User: The target is a BadM/Rrf2 family transcriptional regulator from Sulfurimonas. Which site does my antibody Fv address?

Target: MPLISTKGSYGLAAICELSKRKENSPMQIKEIALNANVPQNYLEQLLGKLRRAGLVESIRGAKGGYILARPPQDIKILDILMALEDDLKIVDTLVEHPILKLFFEDASESVKSIFNINMMELSAYQNKFLNYNI

Starting Fv: VH: QVELVQSGAEVKKPGESLKISCKGSGYSFTNKFIGWVRQAPGKGLEWMGEILALRSIIEYSPSFQGQVTISADKSISTAYLQWSSLKASDTAMYYCARHNNDEMSLKYWGQGTLVTVSS VL: DIALTQPASVSGSPGQSITISCTGTSSDVSLFIYLSWYQQHPGKAPKLMIYEVTKRPSGVSNRFSGSKSGNTASLTISGLQAEDEADYYCSSYSLSPMIFVFGGGTKLTVL

Predicted structure:
């Protein structure tokens, strides 16, 4: 069972699309679904869970849609995943071996630290892989 | 293992205040909703409300809005349910519960706290 | 107003199948996206048996199954056993408005 399910990946993609909006302008669900490449009926469920967790808000009316409930710098990838996934386990079974328990706990924290970046940092993530032209 | 441990039974008189607790362990406490459920003697389950401690998001059932206070202390992974003035009709079993991986169902339950309010 | 209606009681004999219904108000079909079933034995906390209408948590017997048709969800218990005698509650989480609600409960008696 993967660490991040379809719920997590699709929810993250939806938040990514919302975080691209200038001045947090509302984005309609059909536009989010198209741009994020997520089935719209499934996206409606995910946005509801994200709204319950205080990560998005819905705006009613003809110019309505969804917006981020917080600035992108205040929304971490881990927050999104914890709103949509279970406890993000990296092993399927409880590890009782003393050394392996410590090792897998350290590994789990390392994996979670990758997700402990905010959406503004994620939008700039490509800069970590930028090569200077030589 | 996810575990929810509630404070012990309470015997109170009408008009007294009360705060009961639910301590969560075995998971990232602040990142998951904790809900409160009431069950009057011989009656069904009633959802009272819930809290997400990370962002201090509290939702109340309309039936309980203004009648109880839900809170949490992140430093000790503990959620609270509080009355400023108990009524005899508050006599019930009170459960805390944490949501399942769908975040819309209650998989992990505390053992319950029996509150008895009588003259 | 969001409400879930259950029969007050149902009964069955060991080895039979029984079905418990949970009917929502006709105005909100979304009630049956996040519909769950709980089992409660006397003096014990409820146990989640079914979530998202049809899904079983790990550790729940495949004798328990959930389904829906129109505005009614159903819990079916096959191969009825004495230990299945308990109270059963449905619940739903509506996302618009954001409200969690329990059904009134059904007492299952195993004859």
């Amino acid at each position: 069972m993967p660490l991040i399910s379809t719920k997590g990946s699709y929810g993250l993609a939806a938040i990514c699309e919302l975080s691209k909006r200038k001045e947090n302008s509302p984005m309609q669900i059909k536009e989010i679904a198209l741009n994020a490449n997520v089935p719209q009926n499934y996206l409606e469920q995910l946005l509801g869970k994200l709204r319950r967790a205080g990560l998005v808000e819905s705006i009613r009316g003809a110019k309505g849609g969804y917006i981020l409930a917080r600035p992108p710098q205040d929304i971490k990838i881990l927050d999104i995943l914890m709103a949509l996934e279970d406890d993000l386990k990296i092993v399927d079974t409880l590890v009782e071996h003393p050394i392996l328990k410590l090792f897998f706990e350290d590994a789990s924290e390392s994996v979670k630290s990758i997700f402990n970046i905010n959406m503004m940092e994620l939008s700039a993530y490509q800069n970590k892989f930028l090569n200077y032209n030589i | 293992q996810v575990e929810l441990v509630q404070s012990g039974a309470e015997v109170k008189k009408p008009g007294e205040s009360l705060k009961i607790s639910c301590k969560g362990s075995g998971y990232s406490f602040t990142n998951k909703f904790i809900g409160w459920v009431r069950q009057a003697p011989g009656k069904g389950l009633e959802w009272m409300g819930e809290i997400l401690a990370l962002r201090s998001i509290i939702e109340y059932s309309p039936s309980f809005q203004g009648q109880v206070t839900i809170s949490a202390d992140k430093s000790i992974s503990t959620a609270y349910l509080q009355w400023s003035s108990l009524k005899a009709s508050d006599t019930a079993m009170y459960y805390c519960a944490r949501h399942n991986n769908d975040e819309m169902s209650l998989k992990y339950w505390g053992q319950g706290t029996l509150v008895t309010v009588s003259s | 107003d969001i409400a879930l209606t259950q029969p007050a009681s149902v009964s069955g004999s060991p080895g039979q199948s029984i079905t418990i219904s949970c009917t929502g108000t006709s105005s909100d079909v979304s009630l049956f996206i996040y519909l769950s079933w709980y089992q409660q034995h006397p003096g014990k906390a409820p146990k989640l048996m079914i979530y998202e209408v049809t899904k079983r948590p790990s550790g729940v017997s495949n004798r328990f199954s959930g389904s829906k048709s129109g505005n009614t969800a159903s819990l079916t218990i096959s191969g009825l056993q004495a230990e299945d005698e308990a109270d059963y509650y449905c619940s739903s989480y509506s996302l618009s408005p954001m409200i969690f609600v329990f059904g009134g409960g059904t007492k299952l008696t195993v004859l």

Reply: The modelled site includes a basic helix carrying Lys49 and Arg52, a second helix carrying Met82, and an acidic loop from Glu85 to Asp87. All structures and binding changes here are computed predictions, not observations. Target residues have no prefix, while H: and L: mark the binder's heavy and light chains, each numbered sequentially.

User: Were the binder to carry H:Glu50Ala/H:Glu103Trp, how would it fare?

Reply: Likely far worse than the start, which remains the parent sequence. H:Glu50 forms a salt bridge with Arg52 that alanine cannot make, whereas H:Glu103 has no steady contact. The variant has no reliable pose, so blaming the lost bridge over the added bulk is an inference.

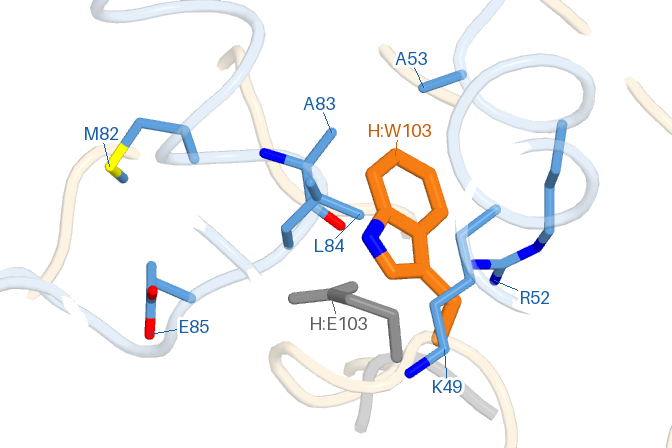
H:Glu103Trp is overlaid on the parent pose near Lys49, Arg52 and Met82, with the old side chain gray, the new orange and target residues blue. The close-ups each come from a single predicted structure, whose polar contacts are dashed; the text follows the consensus of the predictions, so the two can differ.

User: Tell me if H:His99Val compromises binding.

Reply: It doesn't; predicted binding strengthens greatly, and this becomes the parent sequence. Histidine hydrogen-bonds to Arg52 and rests against it, while valine only grazes it. Nearby, H:Asn100 gains contact with Asp86, and H:Asp102 with Glu85 despite their like charges. The smaller side chain may let CDR-H3 settle against the acidic loop.

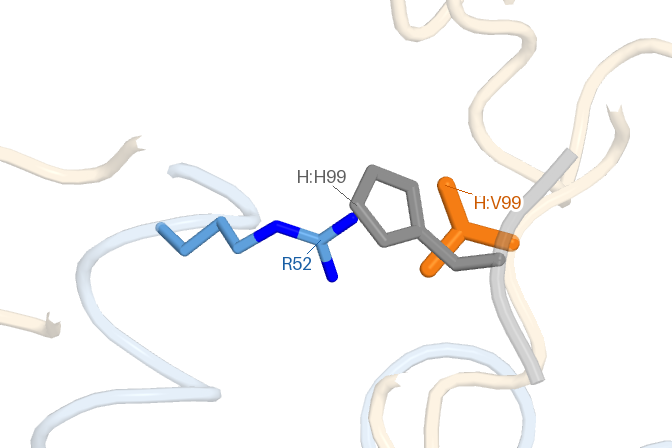
H:His99Val is shown beside Arg52.

User: Would H:Glu50Arg/H:Leu52Phe be preferred over the parent sequence?

Reply: No, the parent is predicted to bind far better. Its H:Glu50 pairs with Arg52, and its H:Leu52 lies against Ala53. The variant cannot be placed with confidence, but arginine plausibly repels Arg52, and phenylalanine may crowd Ala53.

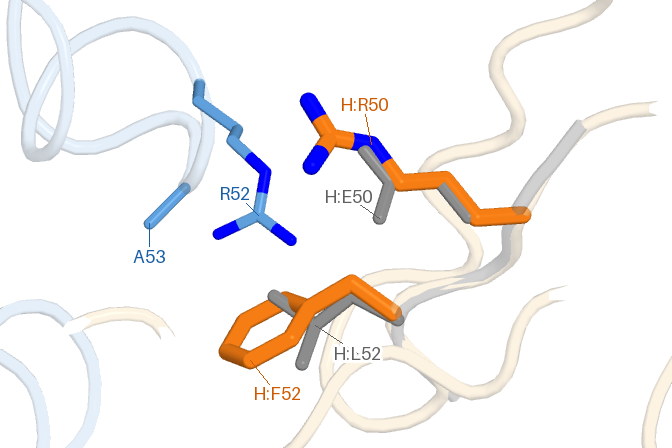
H:Glu50Arg/H:Leu52Phe is overlaid on the parent pose beside Arg52 and Ala53.

User: Does H:Glu50Gln/H:Leu52Lys make the binder stickier?

Reply: No, it is expected to be much less sticky, and no dependable pose emerges. Glutamine lacks the charge that pairs with Arg52, and lysine brings a positive charge to the nonpolar Ala53 contact. Either mutation could be responsible.

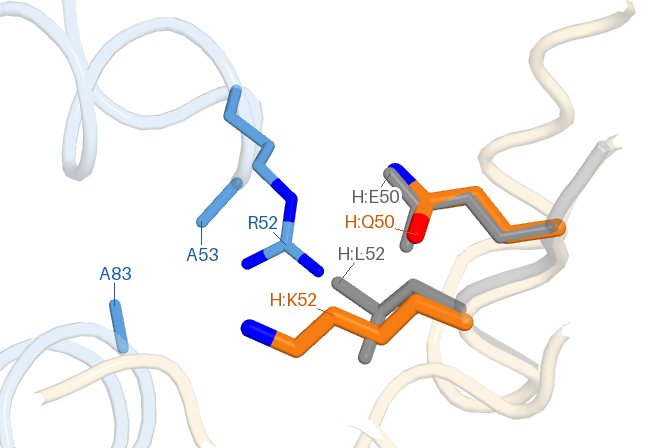
H:Glu50Gln/H:Leu52Lys is overlaid on the parent pose near Arg52, Ala53 and Ala83.

User: Is H:Leu54Lys/H:Asp102Met an improvement or a regression?

Reply: A large predicted regression. H:Leu54 only brushes Asp79, but H:Asp102 forms a salt bridge with Lys7, touches Glu85 and hydrogen-bonds through its backbone to Lys49. Methionine cannot keep that bridge, a possible cause, though the variant's placement is uncertain.

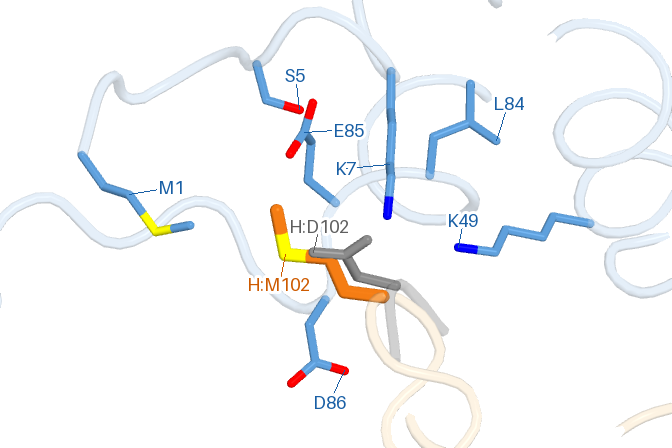
H:Asp102Met is shown near Lys7, Lys49 and Glu85.

User: Predict the consequence of H:Leu54Trp for target engagement.

Reply: Probably weaker engagement. Like leucine, tryptophan scarcely reaches Asp79 from this CDR-H2 position. Elsewhere, H:Lys32 trades its hydrogen bond to the Glu85 backbone for salt bridges with Asp86 and Asp87, H:Arg55 switches from the backbone of Ala53 to that of Asp74, and H:Asn101 leaves Ala83. The bulky ring may shift the interface without adding useful packing.

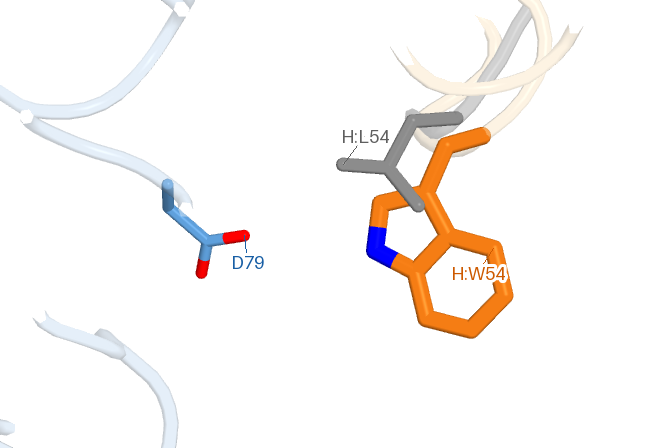
H:Leu54Trp is shown beside Asp79.

User: Were the binder to carry H:Met104Gln, how would it fare?

Reply: Likely far worse than the parent sequence. This CDR-H3 methionine lies against Lys49 and Arg52, whose charged tips sit on hydrocarbon stems. Polar glutamine presumably suits those stems poorly, although there is no trustworthy pose to confirm it.

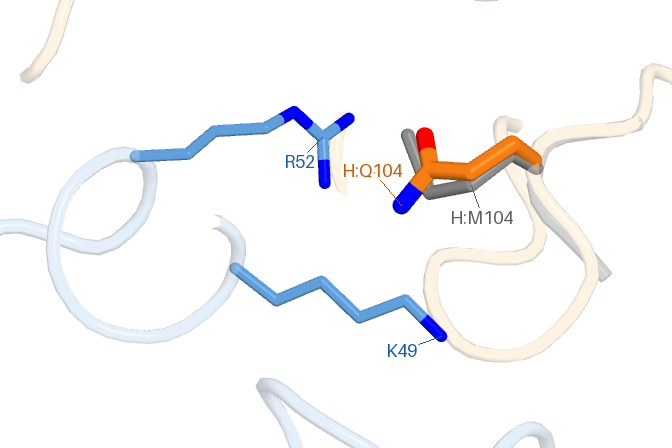
H:Met104Gln is overlaid on the parent pose beside Lys49 and Arg52.

User: Tell me if H:Asn31Ser/H:Arg98Ser/H:Asp102Tyr compromises binding.

Reply: Yes, predicted binding is severely compromised. H:Ser31 keeps little of asparagine's contact with Met82, and H:Ser98 loses arginine's salt bridges to Asp86 and Asp87. H:Tyr102 reaches Ser5 and still touches Lys7 and Glu85, but gives up the Lys7 bridge. Lost charge pairing is a likely cause, though the trial isolates no single mutation.

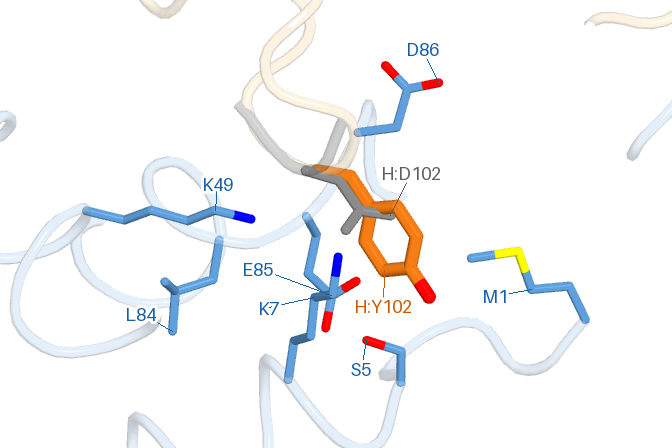
H:Asp102Tyr is shown near Ser5, Lys7, Lys49 and Glu85.

User: Would H:Asn31Tyr/H:Lys32His be preferred for engaging the target?

Reply: Yes, it is predicted to bind better and becomes the parent sequence. In CDR-H1, H:Tyr31 covers Leu78 as well as Met82. Of lysine's hydrogen bonds to the Met82, Glu85 and Asp86 backbones, H:His32 keeps only the last. H:Ser28 gains a bond to Lys112, while H:Arg55 loses its bond to Ala53. Wider hydrophobic contact may outweigh the losses, but neither mutation is tested alone.

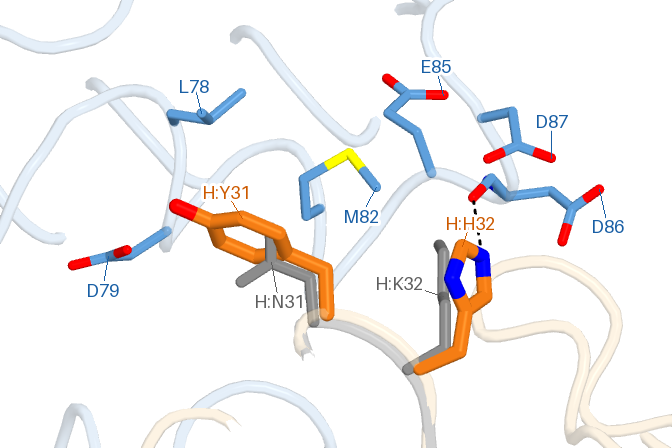
H:Asn31Tyr/H:Lys32His is shown near Leu78, Met82 and Asp86.

User: Does H:Ser28Gln make the binder stickier?

Reply: No, it is modelled as about equally sticky, so serine stays. Its hydrogen bond to Lys112 gives way to glancing contacts with Glu109 and Lys112. Meanwhile H:His32 settles against Met82 and Asp86 and bonds to Asp87, which may compensate.

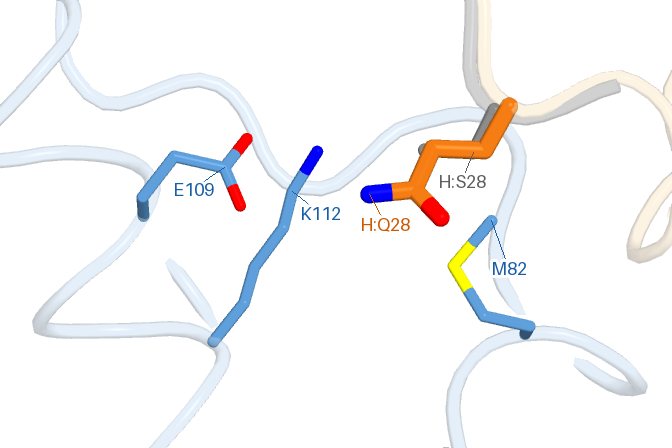
H:Ser28Gln is shown near Met82, Glu109 and Lys112.

User: Is H:Val99Glu/H:Asn101Met an improvement or a regression?

Reply: A large regression in computed binding. H:Glu99 gains a salt bridge with Arg52, but H:Met101 keeps only the Ala83 contact, dropping hydrogen bonds to Lys49, Arg52 and the Met82 backbone. H:Asn100 and H:His32 also lose their bonds to Asp86, though the latter gains one to Asp87. The new charge pair apparently cannot repay the disrupted network.

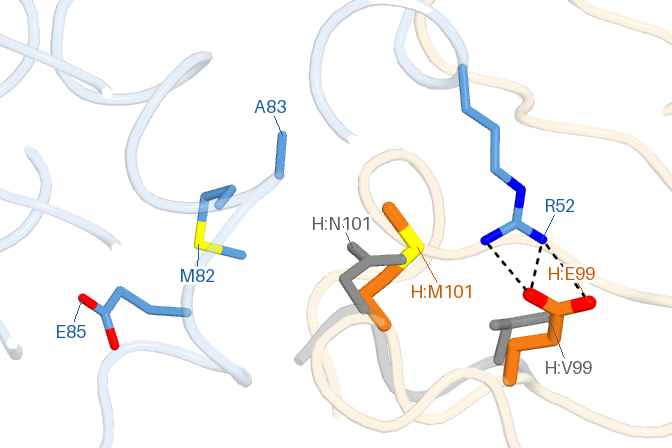
H:Val99Glu/H:Asn101Met is shown near Arg52, Met82 and Ala83.

User: Predict the consequence of H:Arg55Glu/L:Ile33His.

Reply: Probably much weaker engagement. H:Arg55 lies against the like-charged Arg70 and forms a salt bridge with Asp79, while L:Ile33 touches Gln45. Glutamate could suit Arg70 yet repel Asp79, and histidine might disturb the Gln45 contact. Without a credible pose, the cause stays unresolved.

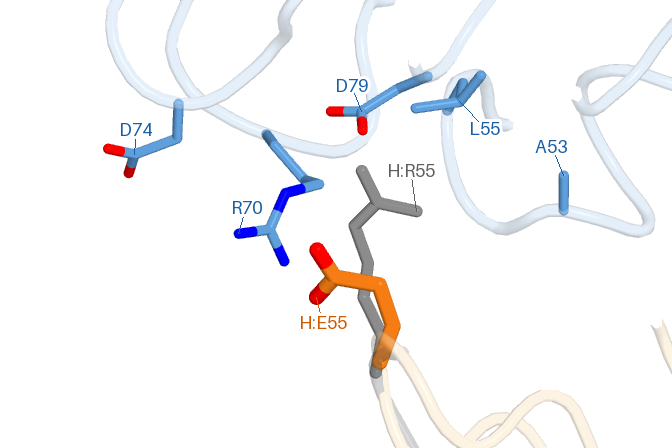
H:Arg55Glu is overlaid on the parent pose near Ala53, Arg70 and Asp79.

User: Were the binder to carry H:Val99Thr/H:Asn100Thr/H:Met104Leu, how would it fare?

Reply: Likely better, and it becomes the parent sequence. H:Thr99 grazes Arg52 as valine does, H:Thr100 touches Asp86 without asparagine's hydrogen bond, and H:Leu104 keeps Arg52 but releases Lys49. H:Arg55 regains its bond to the Ala53 backbone, while H:Asn101 loses its bond to Lys49 and L:Ile33 leaves Gln45. These changes are mostly losses and do not readily explain the gain.

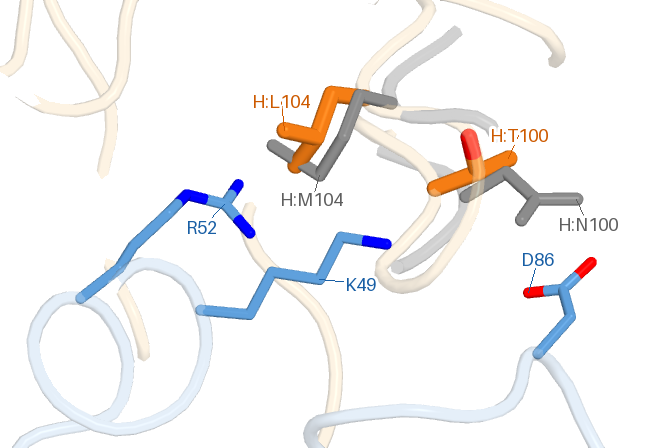
H:Asn100Thr/H:Met104Leu is shown near Lys49, Arg52 and Asp86.

User: Tell me if H:Asn101Phe/L:Tyr34Arg/L:Ser96Gly compromises binding.

Reply: Yes, predicted binding falls sharply. H:Phe101 rests on Ala83 in place of asparagine's hydrogen bond to the Met82 backbone. L:Arg34 replaces tyrosine's bonds to Gln45 and Lys49 with a positive charge near Lys49, and H:Tyr31 loses a bond to Asp79. These costs seem to outweigh gains such as a backbone bond from L:Gly96 to Arg51, which serine only skims.

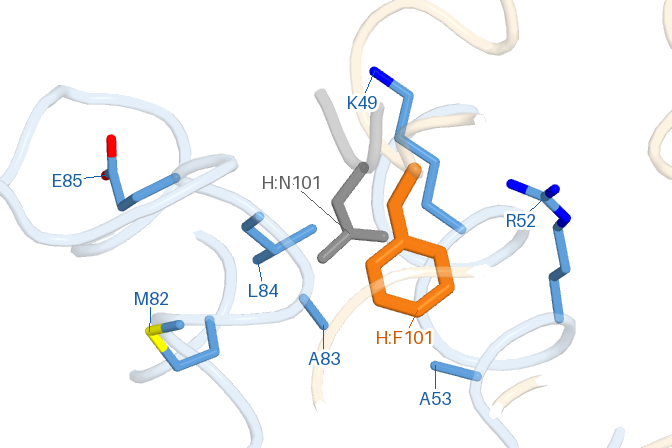
H:Asn101Phe is shown near Arg52, Met82 and Ala83.

User: Which design ranks best overall, and what does this target want?

Reply: The best carries H:Asn31Tyr/H:Lys32His/H:His99Thr/H:Asn100Thr/H:Met104Leu. It is predicted to bind far better than the start, with a confidently modelled interface.

Final Fv: VH: QVELVQSGAEVKKPGESLKISCKGSGYSFTYHFIGWVRQAPGKGLEWMGEILALRSIIEYSPSFQGQVTISADKSISTAYLQWSSLKASDTAMYYCARTTNDELSLKYWGQGTLVTVSS VL: DIALTQPASVSGSPGQSITISCTGTSSDVSLFIYLSWYQQHPGKAPKLMIYEVTKRPSGVSNRFSGSKSGNTASLTISGLQAEDEADYYCSSYSLSPMIFVFGGGTKLTVL

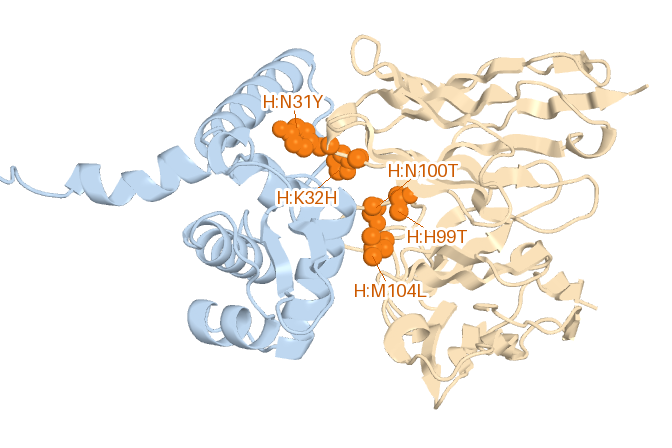
The whole final complex shows the target in pale blue, the binder in pale orange and side chains that differ from the start as orange spheres.

The predictions favor complementary charges: acidic H:Glu50 at Arg52, acidic H:Asp102 at Lys7 and Lys49, and basic H:Arg98 at Asp86 and Asp87. Around Arg52, they favor a small, uncharged side chain at H:99 and a hydrophobic one at H:104, alongside the unvaried rings of H:Phe33 and L:Tyr93. They also favor aromatic H:Tyr31 over Leu78 and Met82, with hydrogen bonding from H:Asn101 and L:Tyr34.

They disfavor tryptophan at H:54 and glutamine at H:104. Less certainly, because those mutations come in combinations, they disfavor removing the salt bridges, placing large hydrophobic residues at H:101, or aiming positive charge at Lys49 and Arg52.